The target was an Actinomycetes NUDIX domain-containing protein, possibly a single domain of it.

Target sequence: MTEAERPKIGVGVMLLRDSAILLGRRLRAHGAGSYGWCGGHVEFGESLEEAAAREVMEESGLEVHGLSLLCVSNVREYGRHYIDIEFVADTLEGTPVVREPDRLESWAWYPLDSPPSPLFLPVQLALHSYRSGQMYNP

Starting minibinder sequence: MSEELRMALLRASADFFVENGLDGMTEENAPLFKAWAKENPEKFETEPTDEDIEEFIEEYLAEAEKEDGLYGGSR

Predicted complex (target, then binder):
């Protein structure tokens, strides 16, 4: 028997402004066609907050501060297994720009109570946590 | 093929995945995407040829092999 595959660690950031959240349609990777927000892999040696802020900057050009833990989700979907750690940013600076057009179609601010469909599963779970206060999604 | 057509195929493939409950292109569903793209010419300003679609599929699948997760493999 070969060495068993292990879950990966992902992070993401809910960016909230005037009761709207920043979302964009994914074009590549698993979940293509669904709406997600900034996020990616935690790299060796990074804190979770460092990874989260780095991914926001890389994907949108936004600078974020005051990251607070929103949820931890045990994501077993799309044929993958991730421990996904989501944050809410206290403040953000800049105007979002699509920095990776081969991976994300556009950024837009959508009402929190009327997000677009379909939602990328980690985002769907994070919004559930935001609304309910349940921080752990098994 | 042109960058414009490549991006149009990429956006169209996202539509295809959502319409069919798929989460990305695989060797198994790629022929279905090709057929679907030929049946939906309104998605394109310039209708792709069979060769354009096959080139796109090869590039998509090659990039997907480098990706090892939800967020892409090389970043």
């Amino acid at each position: 028997m070969t060495e068993a595959e292990r879950p990966k660690i992902g992070v993401g950031v809910m960016l909230l402004r005037d009761s709207a959240i920043l979302l964009g349609r994914r074009l590549r990777a698993h979940g293509a066609g669904s709406y997600g927000w900034c996020g990616g892999h935690v790299e060796f040696g990074e804190s979770l907050e460092e990874a989260a802020a780095r991914e926001v900057m890389e994907e949108s050009g936004l600078e974020v501060h005051g990251l607070s833990l929103l949820c931890v989700s045990n994501v077993r979907e799309y044929g993958r297994h991730y421990i996904d750690i989501e944050f809410v940013a206290d403040t953000l600076e800049g105007t979002p720009v699509v920095r990776e057009p081969d991976r994300l179609e556009s950024w837009a601010w959508y009402p929190l109570d009327s997000p677009p469909s379909p939602l990328f599963l980690p985002v769907q779970l994070a919004l559930h946590s935001y609304r309910s206060g349940q921080m752990y999604n098994p | 093929m042109s960058e414009e057509l490549r991006m149009a195929l990429l956006r169209a493939s996202a539509d295809f995945f959502v319409e069919n409950g798929l989460d990305g292109m695989t060797e198994e569903n790629a022929p279905l995407f090709k057929a679907w793209a030929k049946e939906n010419p309104e998605k394109f300003e310039t209708e792709p040829t069979d060769e354009d679609i096959e080139e796109f599929i090869e590039e998509y699948l090659a990039e997907a092999e480098k990706e090892d997760g939800l967020y892409g493999g090389s970043r």

All structures and outcomes here came from computational prediction, and no binding was measured.

## Variant 1: D23S

The D23S change was predicted to be neutral for binding. Binder D23, in a loop, lay against target Y78 and formed a backbone hydrogen bond with target G31. Serine kept both and added a backbone bond to target A32, suggesting that the negative charge was dispensable here. The starting design was retained.

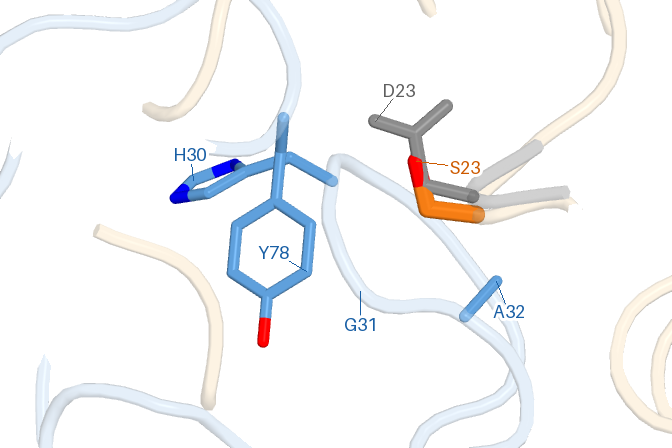
D23S near target H30, G31, A32 and Y78, with the old side chain gray, the new one orange and target residues blue. Each close-up shows one of several predicted models, with close polar atoms joined by dashes; some don't hold up in repeat predictions, and the text doesn't count them.

## Variant 2: L10F and D23F

The binder bearing L10F and D23F fell far below the starting design in the prediction. In binder helix 1, F10 met target L27, R28 and D102, as leucine had. F23 kept the contacts with target G31 and Y78 and gained a backbone bond to A32. These contacts did not explain the loss, and both replacements were dropped.

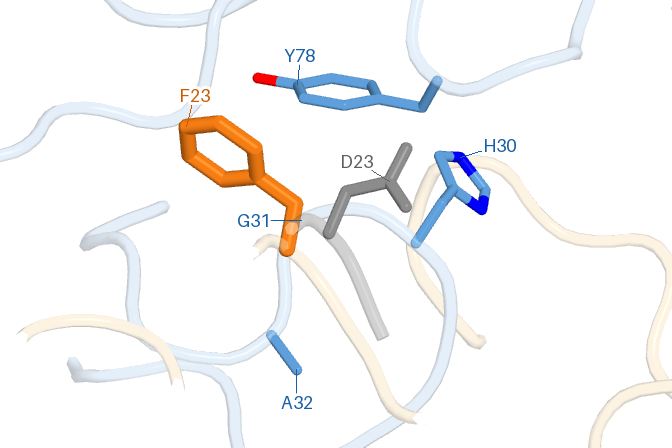
D23F beside target H30, G31, A32 and Y78.

## Variant 3: F17Y and R75I

With F17Y and R75I, the binder was expected to bind worse. F17, in helix 1, had rested against target A32, but tyrosine lost that contact and the binder repositioned. Neither residue at binder loop position 75 engaged the target consistently. The added hydroxyl may have fitted poorly beside a small nonpolar residue, though its effect was not isolated. Neither replacement was kept.

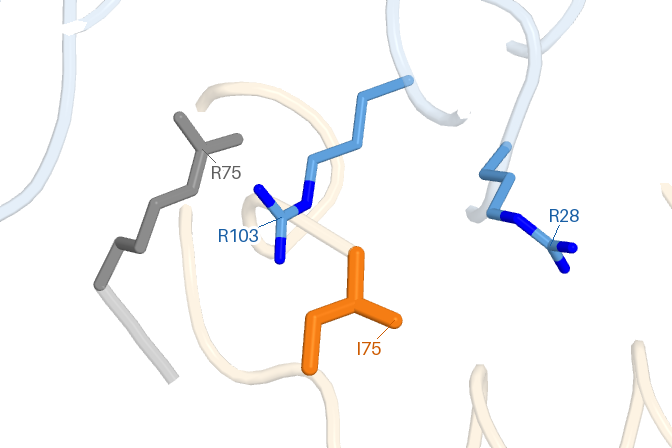
R75I near target R28 and R103, with the earlier binder overlaid on the new pose.

## Variant 4: L10F

L10F alone was a large predicted loss for binding, enough to account for variant 2. Phenylalanine again had leucine's neighbors, target L27, R28 and D102, so a rigid, bulkier ring probably fitted these loops less well. A like-charge encounter between binder E3 and target D102 disappeared, without rescuing the design. Leucine stayed.

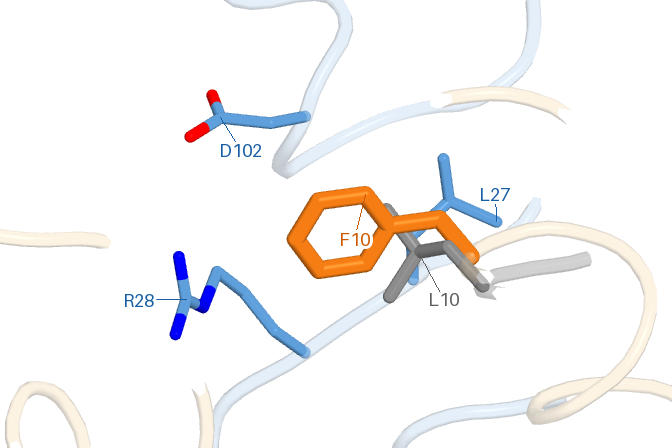
L10F against target L27, R28 and D102.

## Variant 5: F17A and Y71W

The F17A and Y71W changes were predicted to help binding. Alanine preserved the contact with target A32. Binder A14 now reached target L27, while binder D23 met target H30 and gained a hydrogen bond to the G31 backbone. In the binder's tail, Y71 had grazed target H41, and tryptophan found no consistent partner. Less bulk at position 17 may have let helix 1 settle closer. This became the best design so far, carrying both replacements forward.

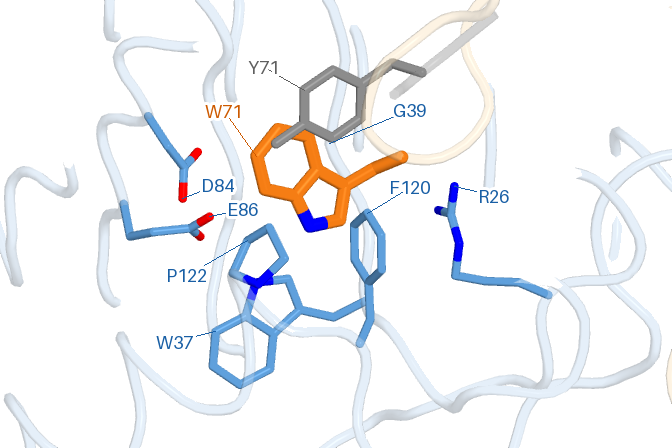
Y71W with target R26, W37, D84, F120 and nearby residues.

## Variant 6: D23F and D68V

The binder bearing D23F and D68V was predicted to underperform the best design so far. F23 lost aspartate's contact with target H30, its side-chain bond to G31 and its backbone bond to A32. In the tail, V68 only brushed target R103, with which D68 had formed a salt bridge. Either loss of polar contacts could have mattered, and both aspartates stayed.

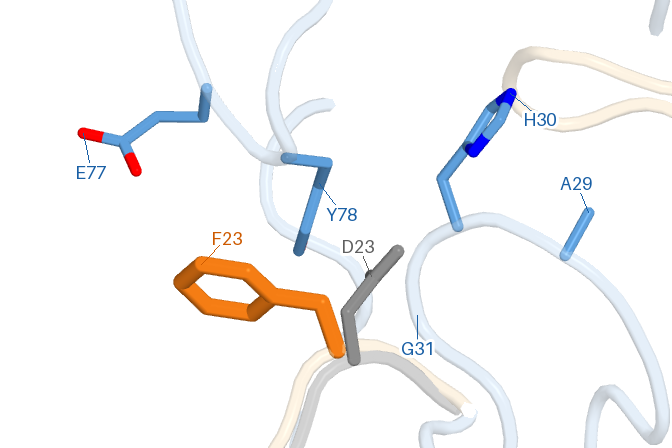
D23F near target H30, G31 and Y78.

## Variant 7: R11K and Y60F

With R11K and Y60F, the binder was expected to bind about equally well. In helix 1, lysine preserved the positive charge and the contact with target E105. In helix 3, phenylalanine lay against target R28 as tyrosine had, suggesting that the hydroxyl contributed little. Neither was adopted.

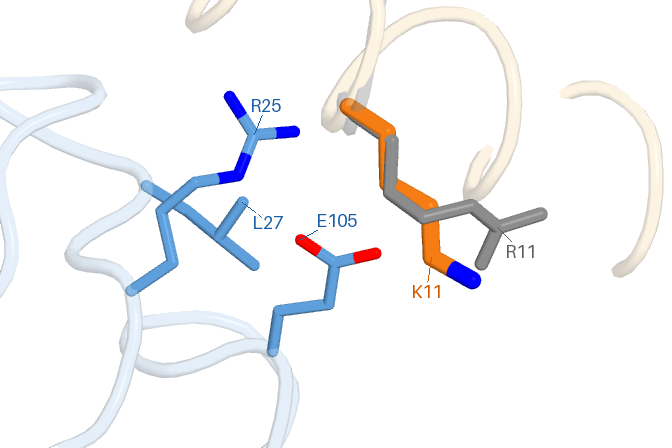
R11K beside target R25, L27 and E105.

## Variant 8: L10F and V18F

L10F with V18F was a large loss for modelled binding. F10 lost leucine's contact with target L27. Further along helix 1, valine had touched target G33 and P118, but F18 retained only P118. Since L10F had already been damaging alone, the share due to V18F was unclear. Both were discarded.

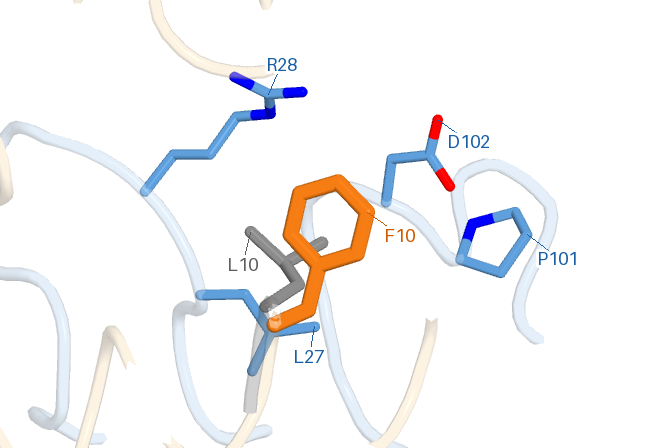
L10F among target L27, R28, P101 and D102.

## Variant 9: D15P and G72Q

The D15P and G72Q changes were predicted to hurt binding. Proline, which tends to disrupt helices, reduced a salt bridge from helix 1 to target R25 to simple contact. In the tail, Q72 reached target G12, G39 and F120 and hydrogen-bonded to R26 and E86, where glycine had lacked a stable partner. However, the binder moved, and its D23 lost the backbone bonds to target G31 and A32. These losses apparently outweighed the gains, and neither replacement was kept.

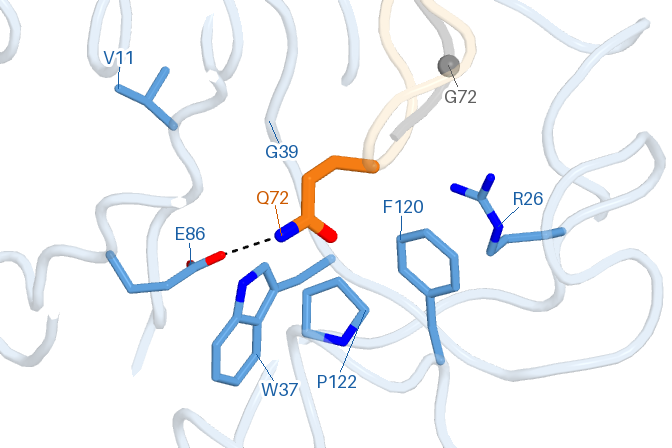
G72Q near target R26, G39, E86 and F120, with the earlier binder overlaid on the new pose.

## Variant 10: W71Y

The binder bearing W71Y performed like the best design so far in the prediction. The restored tyrosine touched target Y82, whereas tryptophan had no lasting contact. This variant differed from the start only by F17A, so that replacement probably supplied the gain in variant 5. W71 was retained.

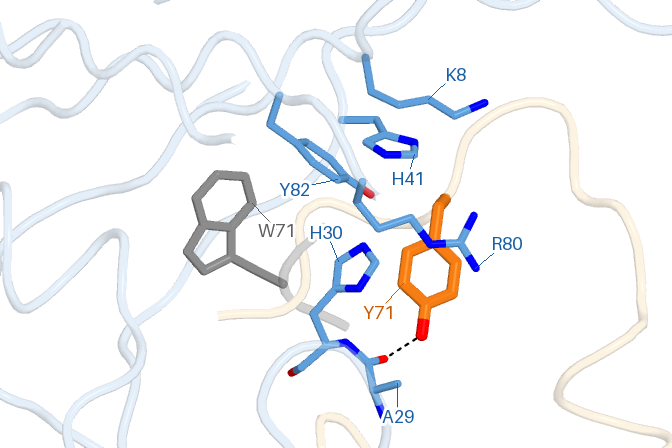
W71Y near target H41, R80 and Y82, with the earlier binder overlaid on the new pose.

## Variant 11: A14G

With A14G, the binder was expected to bind worse. Alanine's methyl group had extended from helix 1 to target L27, while glycine only skimmed target R25, A32 and G33. The loss plausibly reflected both the missing nonpolar contact and glycine's weaker preference for helices. Alanine stayed.

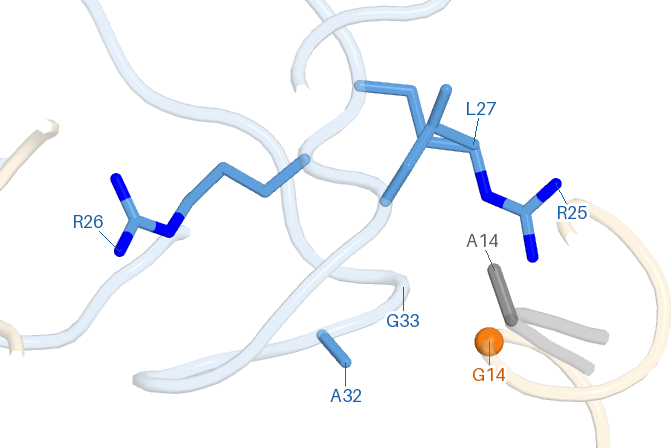
A14G beside target R25, L27, A32 and G33.

## Variant 12: M7V and V18F

M7V with V18F was a large predicted loss for binding. In helix 1, valine gave up methionine's marginal contacts with target L27, P101 and D102. F18 again kept target P118 but lost G33. An oversized ring at position 18 was the likelier cause, although V18F was never tried alone. Both were dropped.

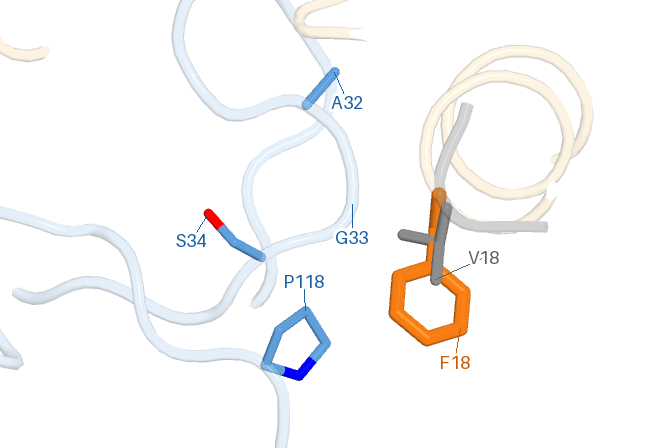
V18F near target A32, G33, S34 and P118.

## Variant 13: R11Y and A14V

The R11Y and A14V changes hurt modelled binding. Y11 still touched target E105 and also reached L27, but carried no positive charge. V14 met target L27 as alanine had, while binder V18 lost both target G33 and P118. Added bulk may have lifted that end of helix 1 away. Neither replacement was carried forward.

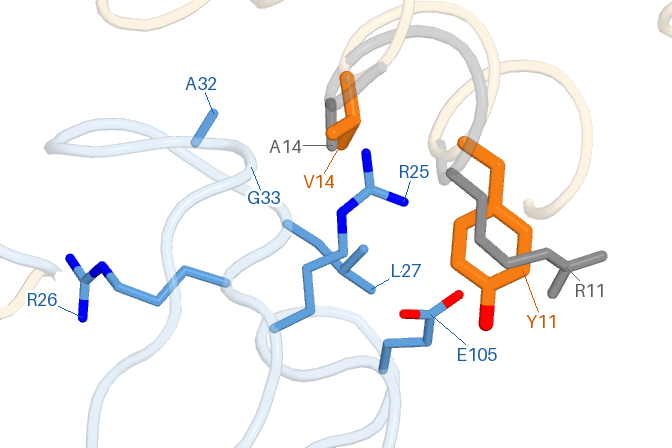
A14V and R11Y around target R25, L27, G33 and E105.

## Variant 14: Y60L and G73V

The binder bearing Y60L and G73V was predicted to underperform the best design so far. Leucine largely lost tyrosine's contact with target R28, perhaps because a flat ring suited the arginine better. In the tail, V73 made only glancing contact with target H41 and R103, where glycine had made nothing lasting. Both replacements were set aside.

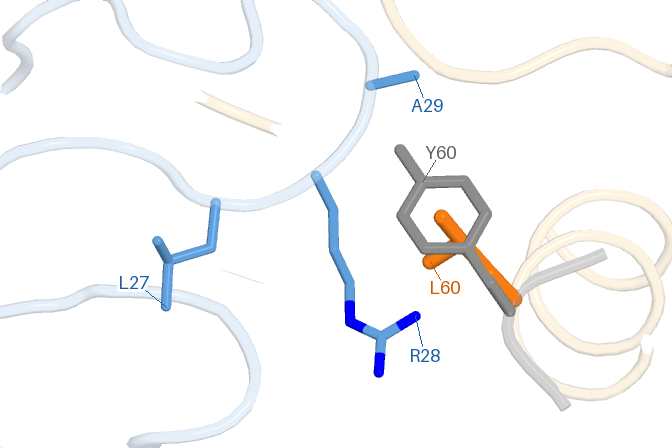
Y60L beside target L27, R28 and A29.

## Variant 15: G73F

With G73F, the binder was expected to bind better. Where glycine had been unanchored, phenylalanine nestled among target R26, G36, W37, E59, L104 and W107, and its backbone hydrogen-bonded to that glutamate. Binder E63 and D68 also gained salt bridges to target R103 and K8, respectively. The ring probably anchored the tail by filling a partly aromatic pocket that V73 had not reached. This became the best design so far.

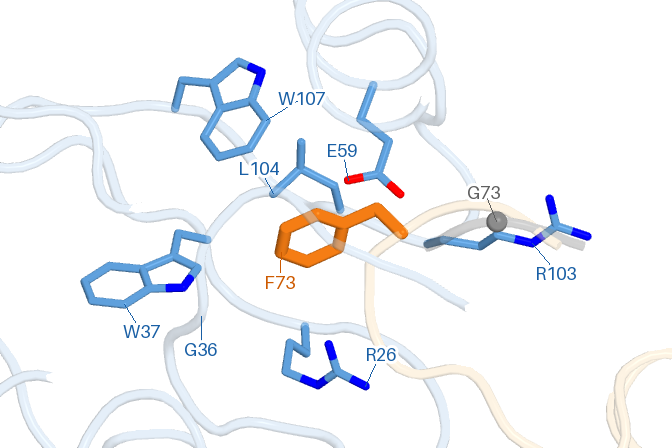
G73F among target R26, W37, E59, L104 and W107, with the earlier binder overlaid on the new pose.

## Variant 16: D68W and W71M

D68W with W71M was a predicted loss for binding. With F73 present, binder W71 had been extensively engaged, touching target V75, Y82, F120 and P122, among others, and hydrogen-bonding to R26 and D84. M71 instead touched target H41 and formed a backbone bond to K8. W68 lay against target R80 but lost aspartate's salt bridges to K8 and R80, and the binder changed position. Either replacement could have unsettled the tail, and neither was kept.

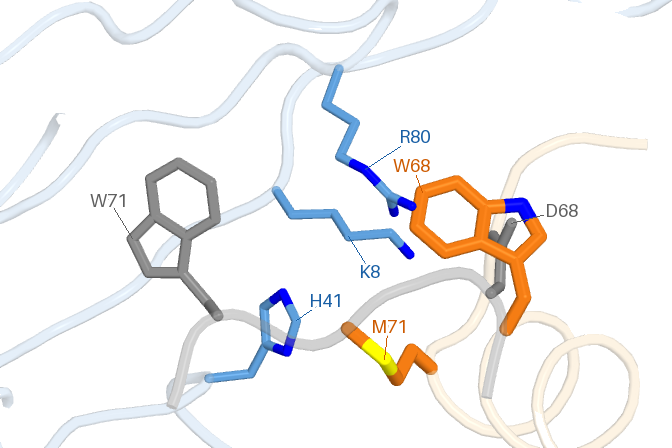
W71M and D68W near target K8, H41 and R80, with the earlier binder overlaid on the new pose.

## The final design and the target's preferences

Variant 15 was the best overall. It carried F17A, Y71W and G73F, had a confidently modelled interface, and was predicted to bind far better than the start.

Final sequence: MSEELRMALLRASADFAVENGLDGMTEENAPLFKAWAKENPEKFETEPTDEDIEEFIEEYLAEAEKEDGLWGFSR

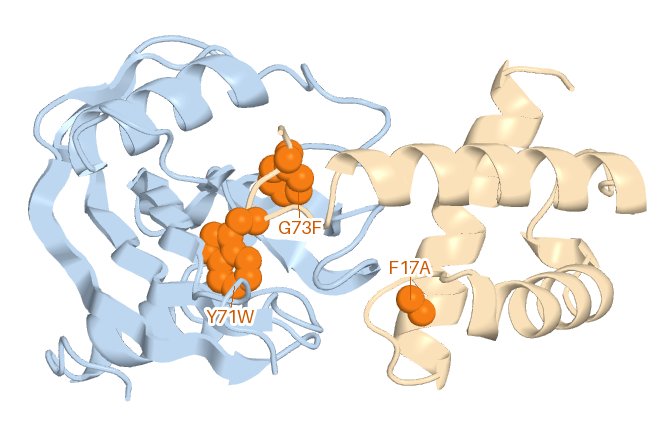
The final complex, with the target pale blue, the binder pale orange and side chains differing from the start as orange spheres.

Along binder helix 1, the predictions favored modest nonpolar side chains: L10 against target L27 and D102, A14 against L27, A17 against A32, and V18 against G33 and P118. They disfavored phenylalanine at 10 and glycine at 14. Bulk at 14 or 18 and proline at 15 were also suspect, though tested only in pairs. The better designs kept a positive residue at 11 near target E105, and D15 paired with target R25.

The predictions supported a small polar residue at binder position 23, leaving its backbone to pair with target G31 and A32, and an aromatic ring at 60 against target R28. Binder E63, E67 and D68 complemented the target's basic R28, R103, K8 and R80.

In the tail, the predictions favored large aromatic side chains. F73 filled the pocket by target W37, L104 and W107, and only with it present did W71 settle among target V75, Y82 and F120. Once the tail was seated, giving up that tryptophan together with the charge at 68 was a change to avoid.